Reshaping a minibinder against a DUF3240 protein

The surface this binder covers is mostly helix and loop, with a little strand, and it mixes charged side chains with small polar and nonpolar ones. It belongs to a DUF3240 domain-containing protein from Alphaproteobacteria, and the binder is a three-helix miniprotein of 91 residues. Every structure and binding effect described here is computed, not measured.

The target sequence: MPDLLLTFHCAIRDVEAVVEALRSIAQAPIHIREEAVRGRDFSDARTAEQVTGNLRRSAIELIVADATLDEVVRAVTDSRHEQPVRWRALSVVHRGRIA

The starting binder: SAKEILELGERLVDIVYKFMKDLSAKDPKEAIKDGKEVLNLYKELWIKLMKAKKTPKNIKKIKRIMKRIKKDTKSDKKVIKRQKKILAALQ

Folding the sequences together gives this model.
Amino acid sequence: MPDLLLTFHCAIRDVEAVVEALRSIAQAPIHIREEAVRGRDFSDARTAEQVTGNLRRSAIELIVADATLDEVVRAVTDSRHEQPVRWRALSVVHRGRIA
Amino acid sequence: SAKEILELGERLVDIVYKFMKDLSAKDPKEAIKDGKEVLNLYKELWIKLMKAKKTPKNIKKIKRIMKRIKKDTKSDKKVIKRQKKILAALQ
């Protein structure tokens, strides 16, 4: 079973809650980036985002073993995040570390 | 005007971002400070929207935003109250 590239998209305020949950159950490096998001029917959009039409979200990303997927998603589900968290998993064909 | 409302929206984006970063970092002093400014900008935006010229084209959007201001004001007031309790417990 291939490793999975797991990405969580959450509100800025929830980044530390999600990262804390992931660090409690995974050793993999966690990559964090901020993104501008566009969409027509964003029920999550707050006042400023509705006025400007621009949403801000964080992407939190790590590689996990396929067998651990349910446990990792469960940990984020049970974290103290305040806003909905979207996620996806992609199969990793190859990976490595170059010193 | 529409320009003024957008400019307030942009200012609000900046301060809401700071507020959210304060919460993520568990910094109650800064969260209270930035949260109060968020509430001030909500009031200012509400006034601008109340005074805005209502047309058949814009009335739905204005009402939607004003409804969201009410929701976010209520939510953010609760968050600020929790931060005040946290700060008091640290002292």

Each mutant is made from the current lead, the best design so far, and compared with it.

Are L45Y and D72Y together positive, negative or null for affinity? Binder Leu45, on helix 2, grazes target Thr47 and Val51, while binder Asp72, on helix 3, forms a salt bridge with target Arg46 and hydrogen bonds to Thr47's backbone and side chain. Strongly negative, by prediction. No reliable pose emerges; losing the aspartate's bonds is a plausible cause, but either swap could contribute.

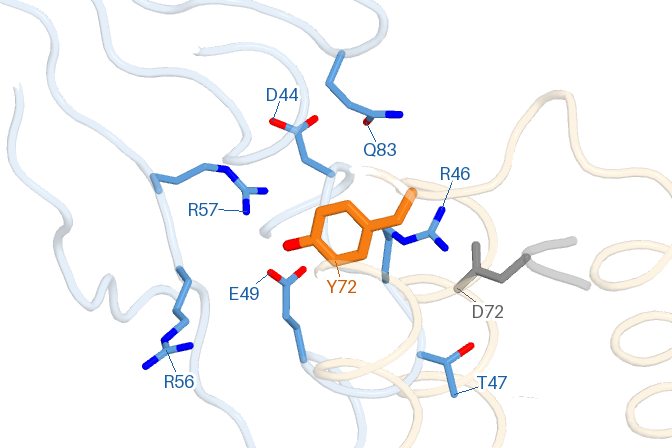
D72Y laid onto the earlier pose, with the old side chain gray, the new one orange and target residues, including Arg46 and Thr47, blue. Throughout, dashed lines are the polar contacts of just the one model drawn; the text follows the consensus of the predictions, so the two can differ.

Does G9M make a better binder, given that Gly9 on its first helix just brushes target Ala48, Val51 and Thr52? No, it is predicted to be poorer. Its placement is uncertain, perhaps because methionine lacks room where the helix passes the target.

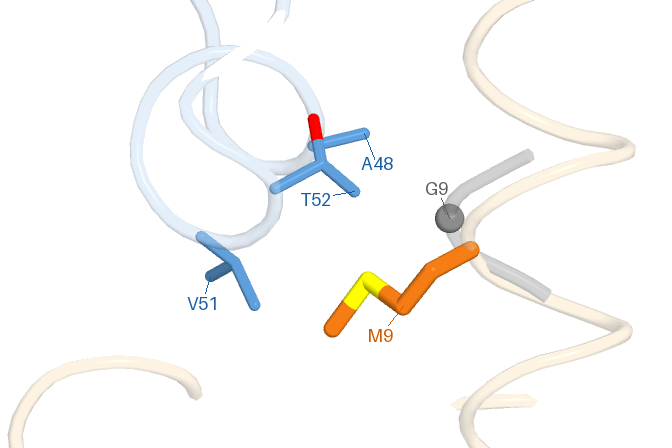
G9M with target Ala48, Val51 and Thr52.

Weaker or stronger with L12V, which shortens a helix 1 leucine resting on target Thr47 and Ala48? Weaker, in the model. There is no dependable pose, but valine's shorter reach and lower helix preference could both matter.

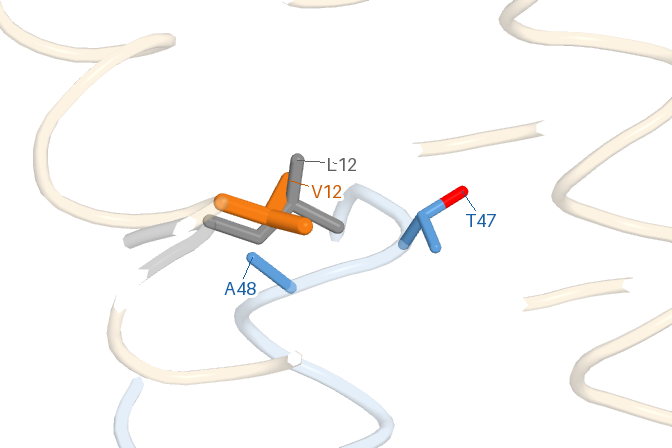
L12V with target Thr47 and Ala48.

How would you rate K26D, which reverses the charge of a binder loop lysine paired with target Glu20? Null for predicted affinity. Asp26 finds no lasting partner, while binder Asp76 gains a salt bridge to target Arg13, so the loop's pairing seems dispensable.

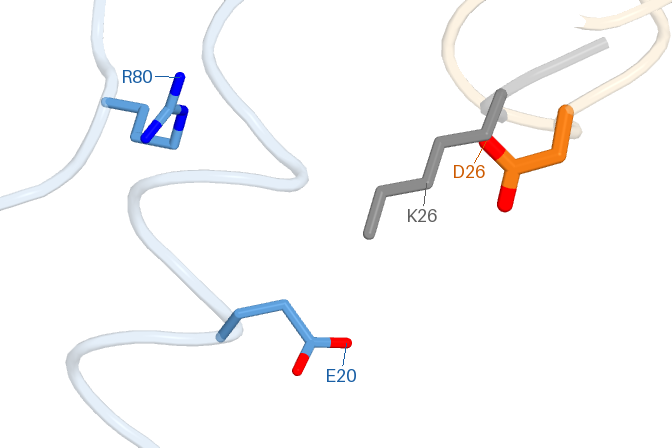
K26D with target Glu20 and Arg80.

On binder helix 3, Arg64 skims target Gln50 and Asp76 pairs with target Arg46. Do R64L and D76E improve on the current lead? No, the two designs are computed to be on par. Glu76 reaches both target Arg13 and Arg46, but binder Tyr42 loses its hydrogen bond to Arg46, possibly offsetting the gain.

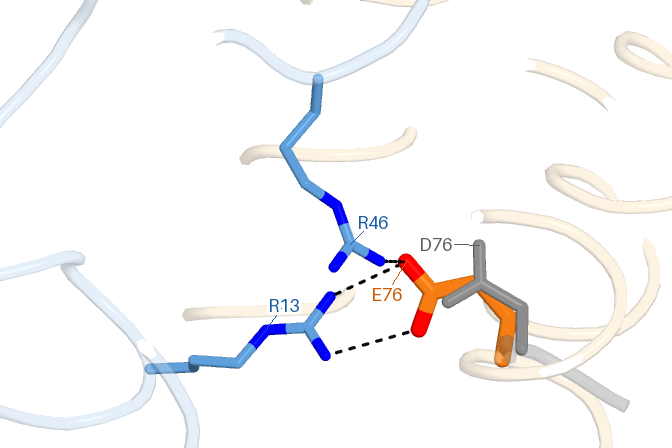
D76E with target Arg13 and Arg46.

Is binding weaker or stronger with D72L, replacing the aspartate that holds target Arg46 and Thr47? Weaker, the prediction says. The mutant has no convincing pose, and leucine, though similar in shape, offers neither the charge nor the hydrogen bonds this site appears to want.

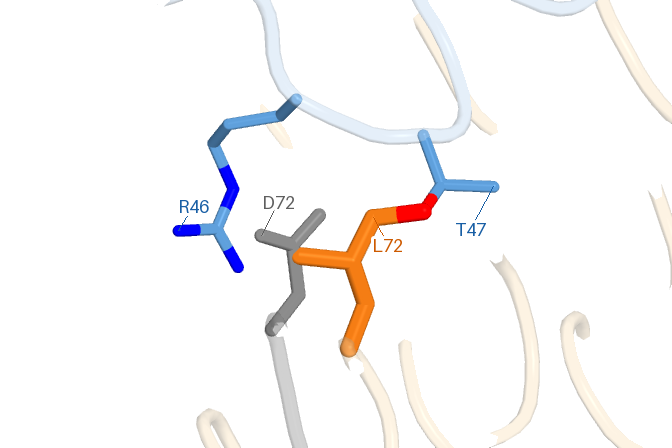
D72L with target Arg46 and Thr47.

Positive, negative or null: V13S, at a helix 1 valine lying against target Ala48 and Thr52? Positive for predicted affinity, and this mutant becomes the current lead. Ser13 only grazes target Ala48 and Arg56, but neighbouring binder Asp14 gains a salt bridge to Arg56. The smaller side chain may let that pair meet.

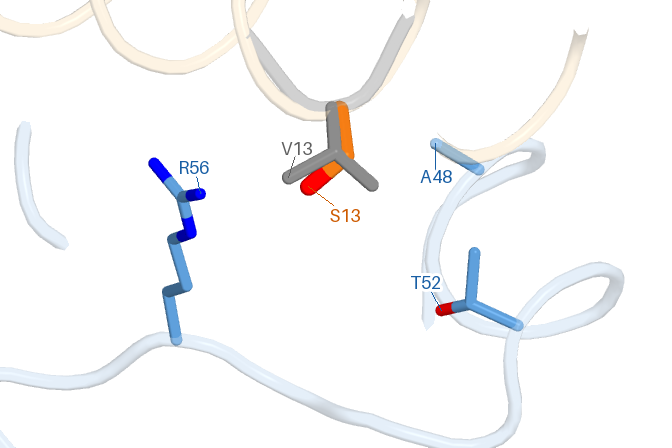
V13S with target Ala48, Thr52 and Arg56.

Binder Asp72 now rests against target Arg46 and still bonds to Thr47, while binder Asp76 pairs with Arg46. Is the mutant with D72E and D76T better? No, it is predicted to be far poorer. No trustworthy pose results. Glutamate keeps the charge, so its extra length may be at fault, as may the loss of Asp76.

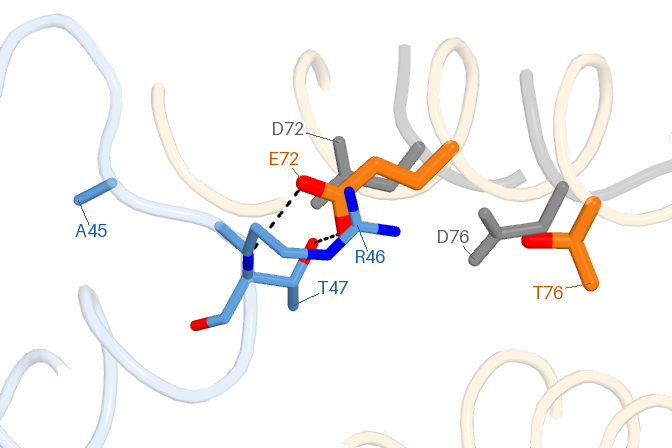
D72E and D76T with target Ala45, Arg46 and Thr47.

Weaker or stronger when D72H replaces that same partner of target Thr47? Much weaker, as modelled. The binder cannot be placed with confidence; a bulky, mostly neutral ring is probably a poor substitute for a compact carboxylate.

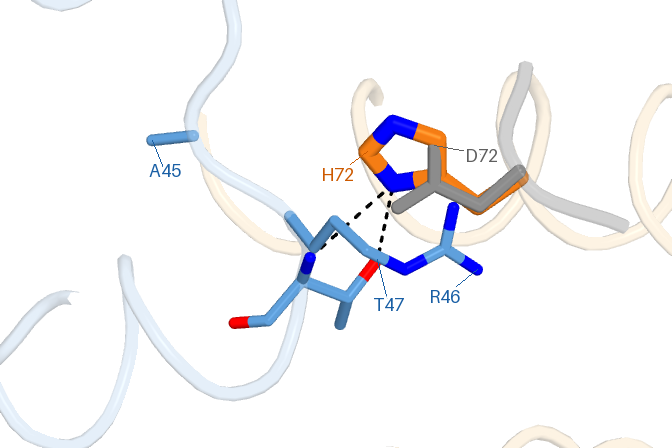
D72H with target Ala45, Arg46 and Thr47.

How do L45H and R64E rate, where the leucine lightly touches target Thr47 and Val51 and the arginine skims Gln50? Negative, by prediction. His45 settles against target Val51, and binder Asp72 no longer leans on target Arg46. A polar ring beside valine may be unfavorable, though neither swap is tested alone.

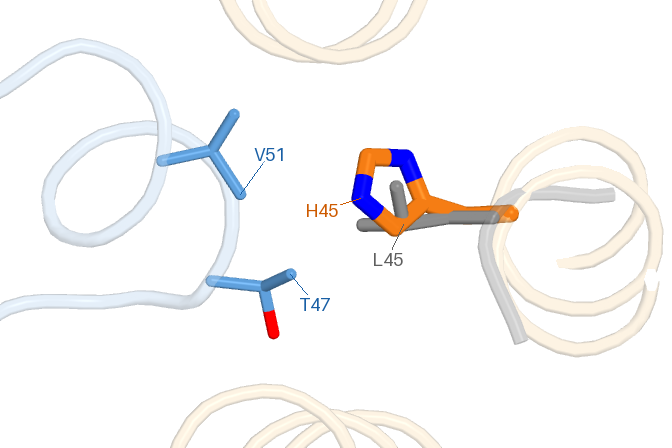
L45H with target Thr47 and Val51.

Binder Met20, on helix 1, lies against target Ile12, Arg13 and Arg46, while binder Thr73, on helix 3, has no regular target contact. Do M20D and T73S make a better binder? Yes, a far better one in the prediction, and both join V13S in the current lead.

Asp20 stays against target Ile12 and Arg13, hydrogen bonds to Arg13's backbone and forms salt bridges with both arginines. Binder Asp76 switches from target Arg46 to Arg13, binder Arg82 pairs with target Glu82, and binder Tyr42 loses its bond to Arg46. An acid between two positive charges is an appealing explanation, but a contribution from T73S cannot be excluded.

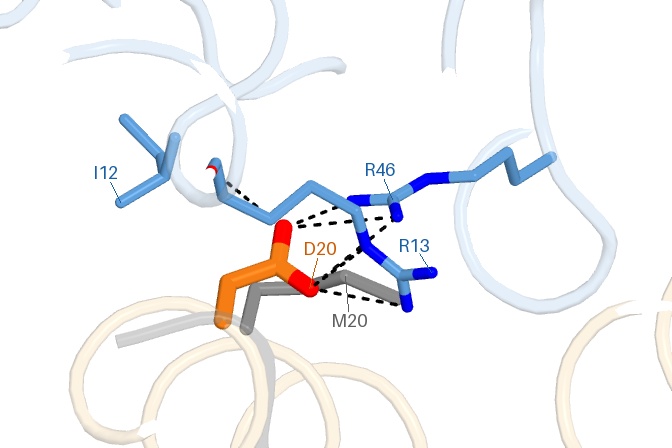
M20D with target Ile12, Arg13 and Arg46.

Weaker or stronger with K61L and D72G, where the helix 3 lysine brushes target Gln50 and Val51 and the aspartate bonds to Thr47? Predicted binding is much weaker. Neither new residue keeps a target contact, binder Arg68 stops resting on target Arg46 and Thr47, and binder Asp20 loses its bond to Arg13's backbone. The loosening seems to spread beyond the swapped positions.

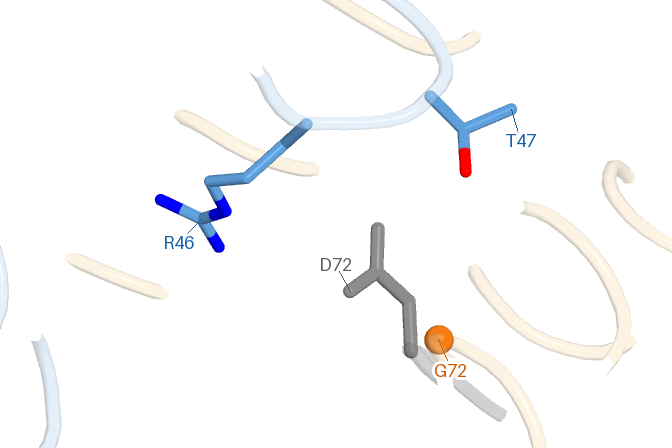
D72G with target Arg46 and Thr47.

What sign would you give D72P, again at the aspartate bonded to target Thr47? Strongly negative for computed affinity. No clear pose forms; proline lacks the carboxylate and probably distorts helix 3 too.

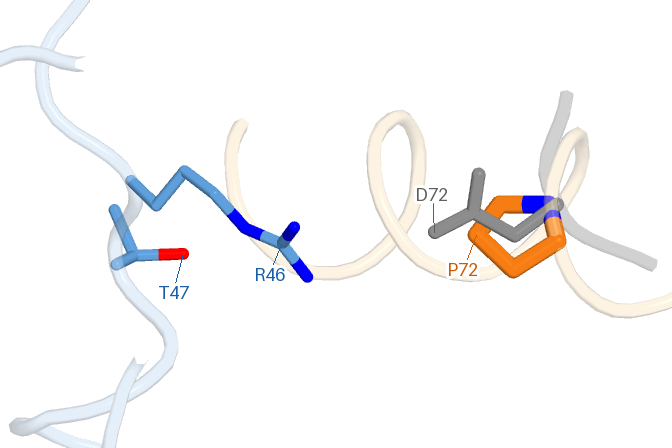
D72P with target Arg46 and Thr47.

Does R64L alone, at the arginine skimming target Gln50, beat the current lead? No, they are predicted to be level. Leucine touches Gln50 just as lightly, suggesting a peripheral position, and a new backbone hydrogen bond between binder Arg68 and target Thr47 brings no evident benefit.

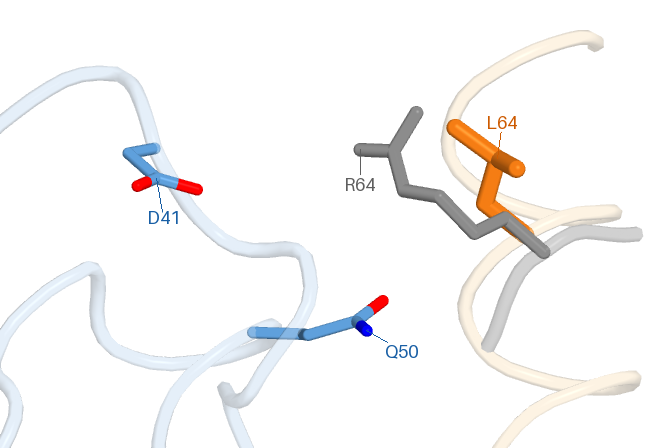
R64L with target Asp41 and Gln50.

Weaker or stronger if D72T offers target Thr47 a hydroxyl in place of its carboxylate partner? Far weaker, by computation. Thr72 still bonds to Thr47's side chain but not its backbone. Binder Arg68 gains a backbone bond with Thr47 yet releases target Ala45 and Gln50, and binder Ile69 slips off Thr47. A hydroxyl apparently does only part of the job.

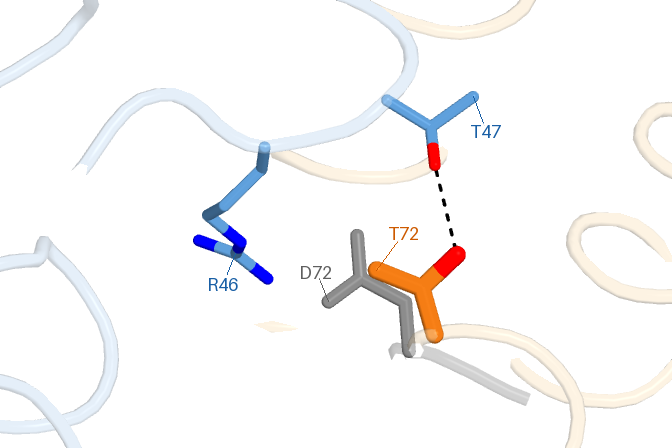
D72T with target Arg46 and Thr47.

Binder Leu23, on helix 1, rests on target Arg13, and binder Arg82, on helix 3, pairs with target Glu82. Are L23E and R82G positive, negative or null? Negative, in the model. Glu23 forms a salt bridge with Arg13, but Gly82 has no partner. Binder Asp20 loses its bond to Arg13's backbone, binder Ser24 leaves Arg13, and binder Lys26 leaves target Glu20. These losses likely outweigh the new pairing.

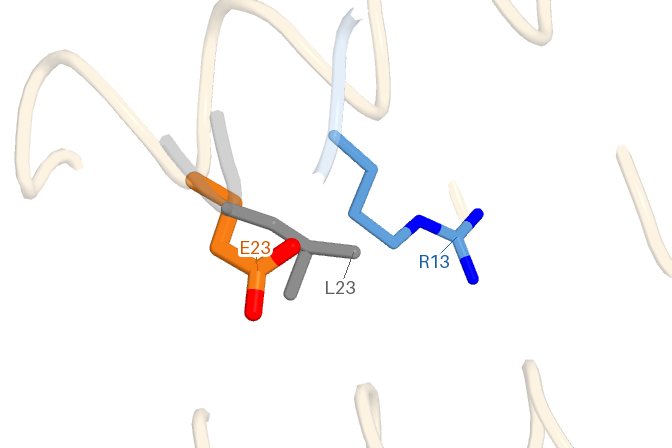
L23E with target Arg13.

Is the binder better with D72Q, which gives target Thr47 an amide in place of the aspartate? No, it is expected to be far poorer. Gln72 keeps the hydrogen bonds to Thr47 and lies against target Arg46, while binder Arg68 leaves target Gln50. These contacts hardly explain so large a drop; charge and length may both count.

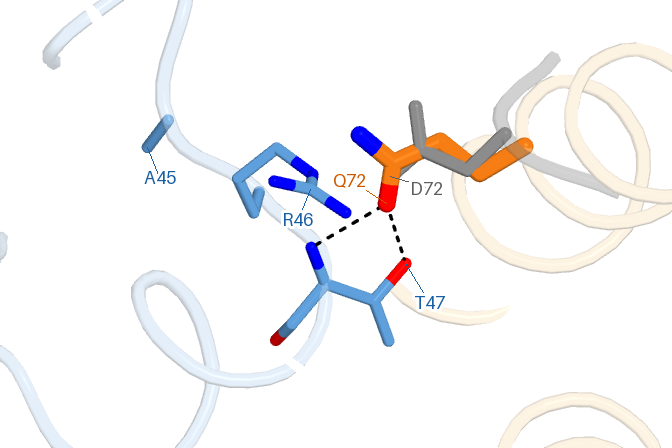
D72Q with target Ala45, Arg46 and Thr47.

Weaker or stronger with L23P and R64K, replacing the leucine on target Arg13 and the arginine near target Gln50? Neither, by prediction. Pro23 meets target Glu16, and Lys64 settles on Gln50. Binder Ser24 trades Arg13 for hydrogen bonds to Glu16, and binder Ser75 bonds to Arg13. Meanwhile binder Asp20 loses its bond to Arg13's backbone and binder Lys26 its salt bridge, so the changes may cancel.

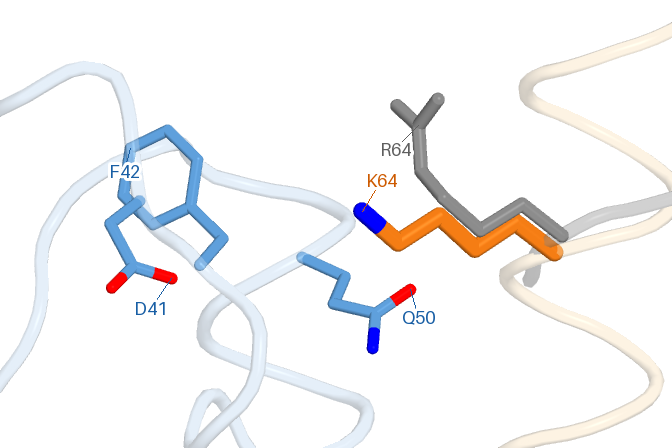
R64K with target Asp41, Phe42 and Gln50.

How would you rate I69A, which trims a helix 3 isoleucine lying on target Thr47? Null, as computed. Alanine still touches Thr47 and adds a backbone hydrogen bond, while binder Arg68 exchanges its packing there for another such bond. Bulk seems unnecessary at position 69.

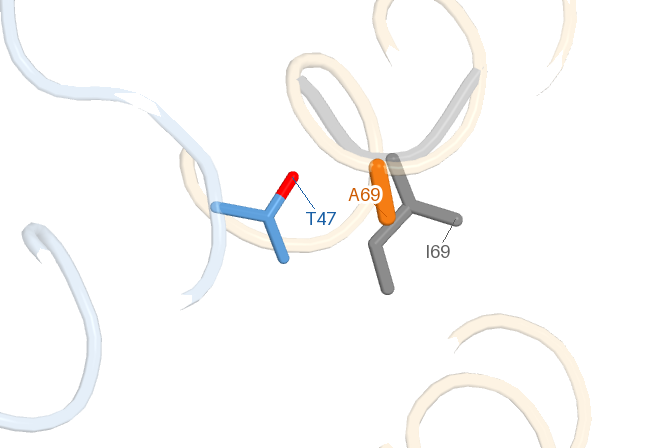
I69A with target Thr47.

The best design overall carries V13S, M20D and T73S, and is predicted to bind far better than the start, with a confidently modelled interface.

Its sequence: SAKEILELGERLSDIVYKFDKDLSAKDPKEAIKDGKEVLNLYKELWIKLMKAKKTPKNIKKIKRIMKRIKKDSKSDKKVIKRQKKILAALQ

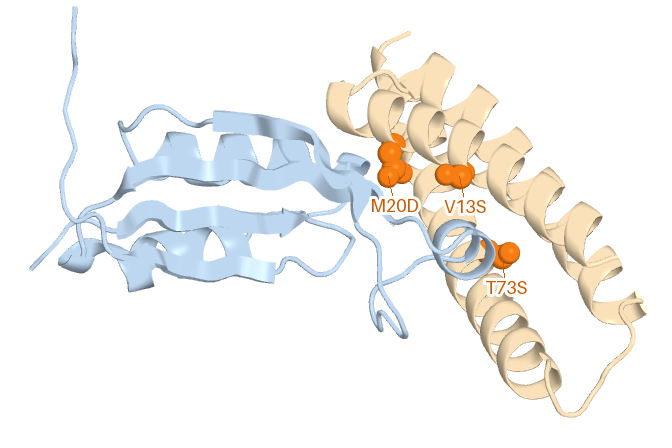
The whole final complex, with the target pale blue, the binder pale orange and the side chains from V13S, M20D and T73S as orange spheres.

So what does this target want? The predictions favor short acids facing its Arg13, Arg46 and Thr47. Binder Asp72 holds Thr47 by backbone and side chain, and every mutant replacing it fares worse. Binder Asp20, introduced together with Ser73, engages both arginines, with Asp76 also meeting Arg13. On binder helix 1, they favor glycine over methionine at 9, leucine over valine at 12, and serine over valine at 13, beside the salt bridge from Asp14 to target Arg56.

Binder Tyr17 and Lys21 cover target Ile12 and Glu34, and binder Arg68 lies along the target from Ala45 to Gln50, though no swap tests these positions. Binder positions 26, 64 and 69 appear more forgiving. What the predictions discourage is crowding position 9, shortening Leu12 and, above all, giving up Asp72, even for a side chain that makes the same hydrogen bonds.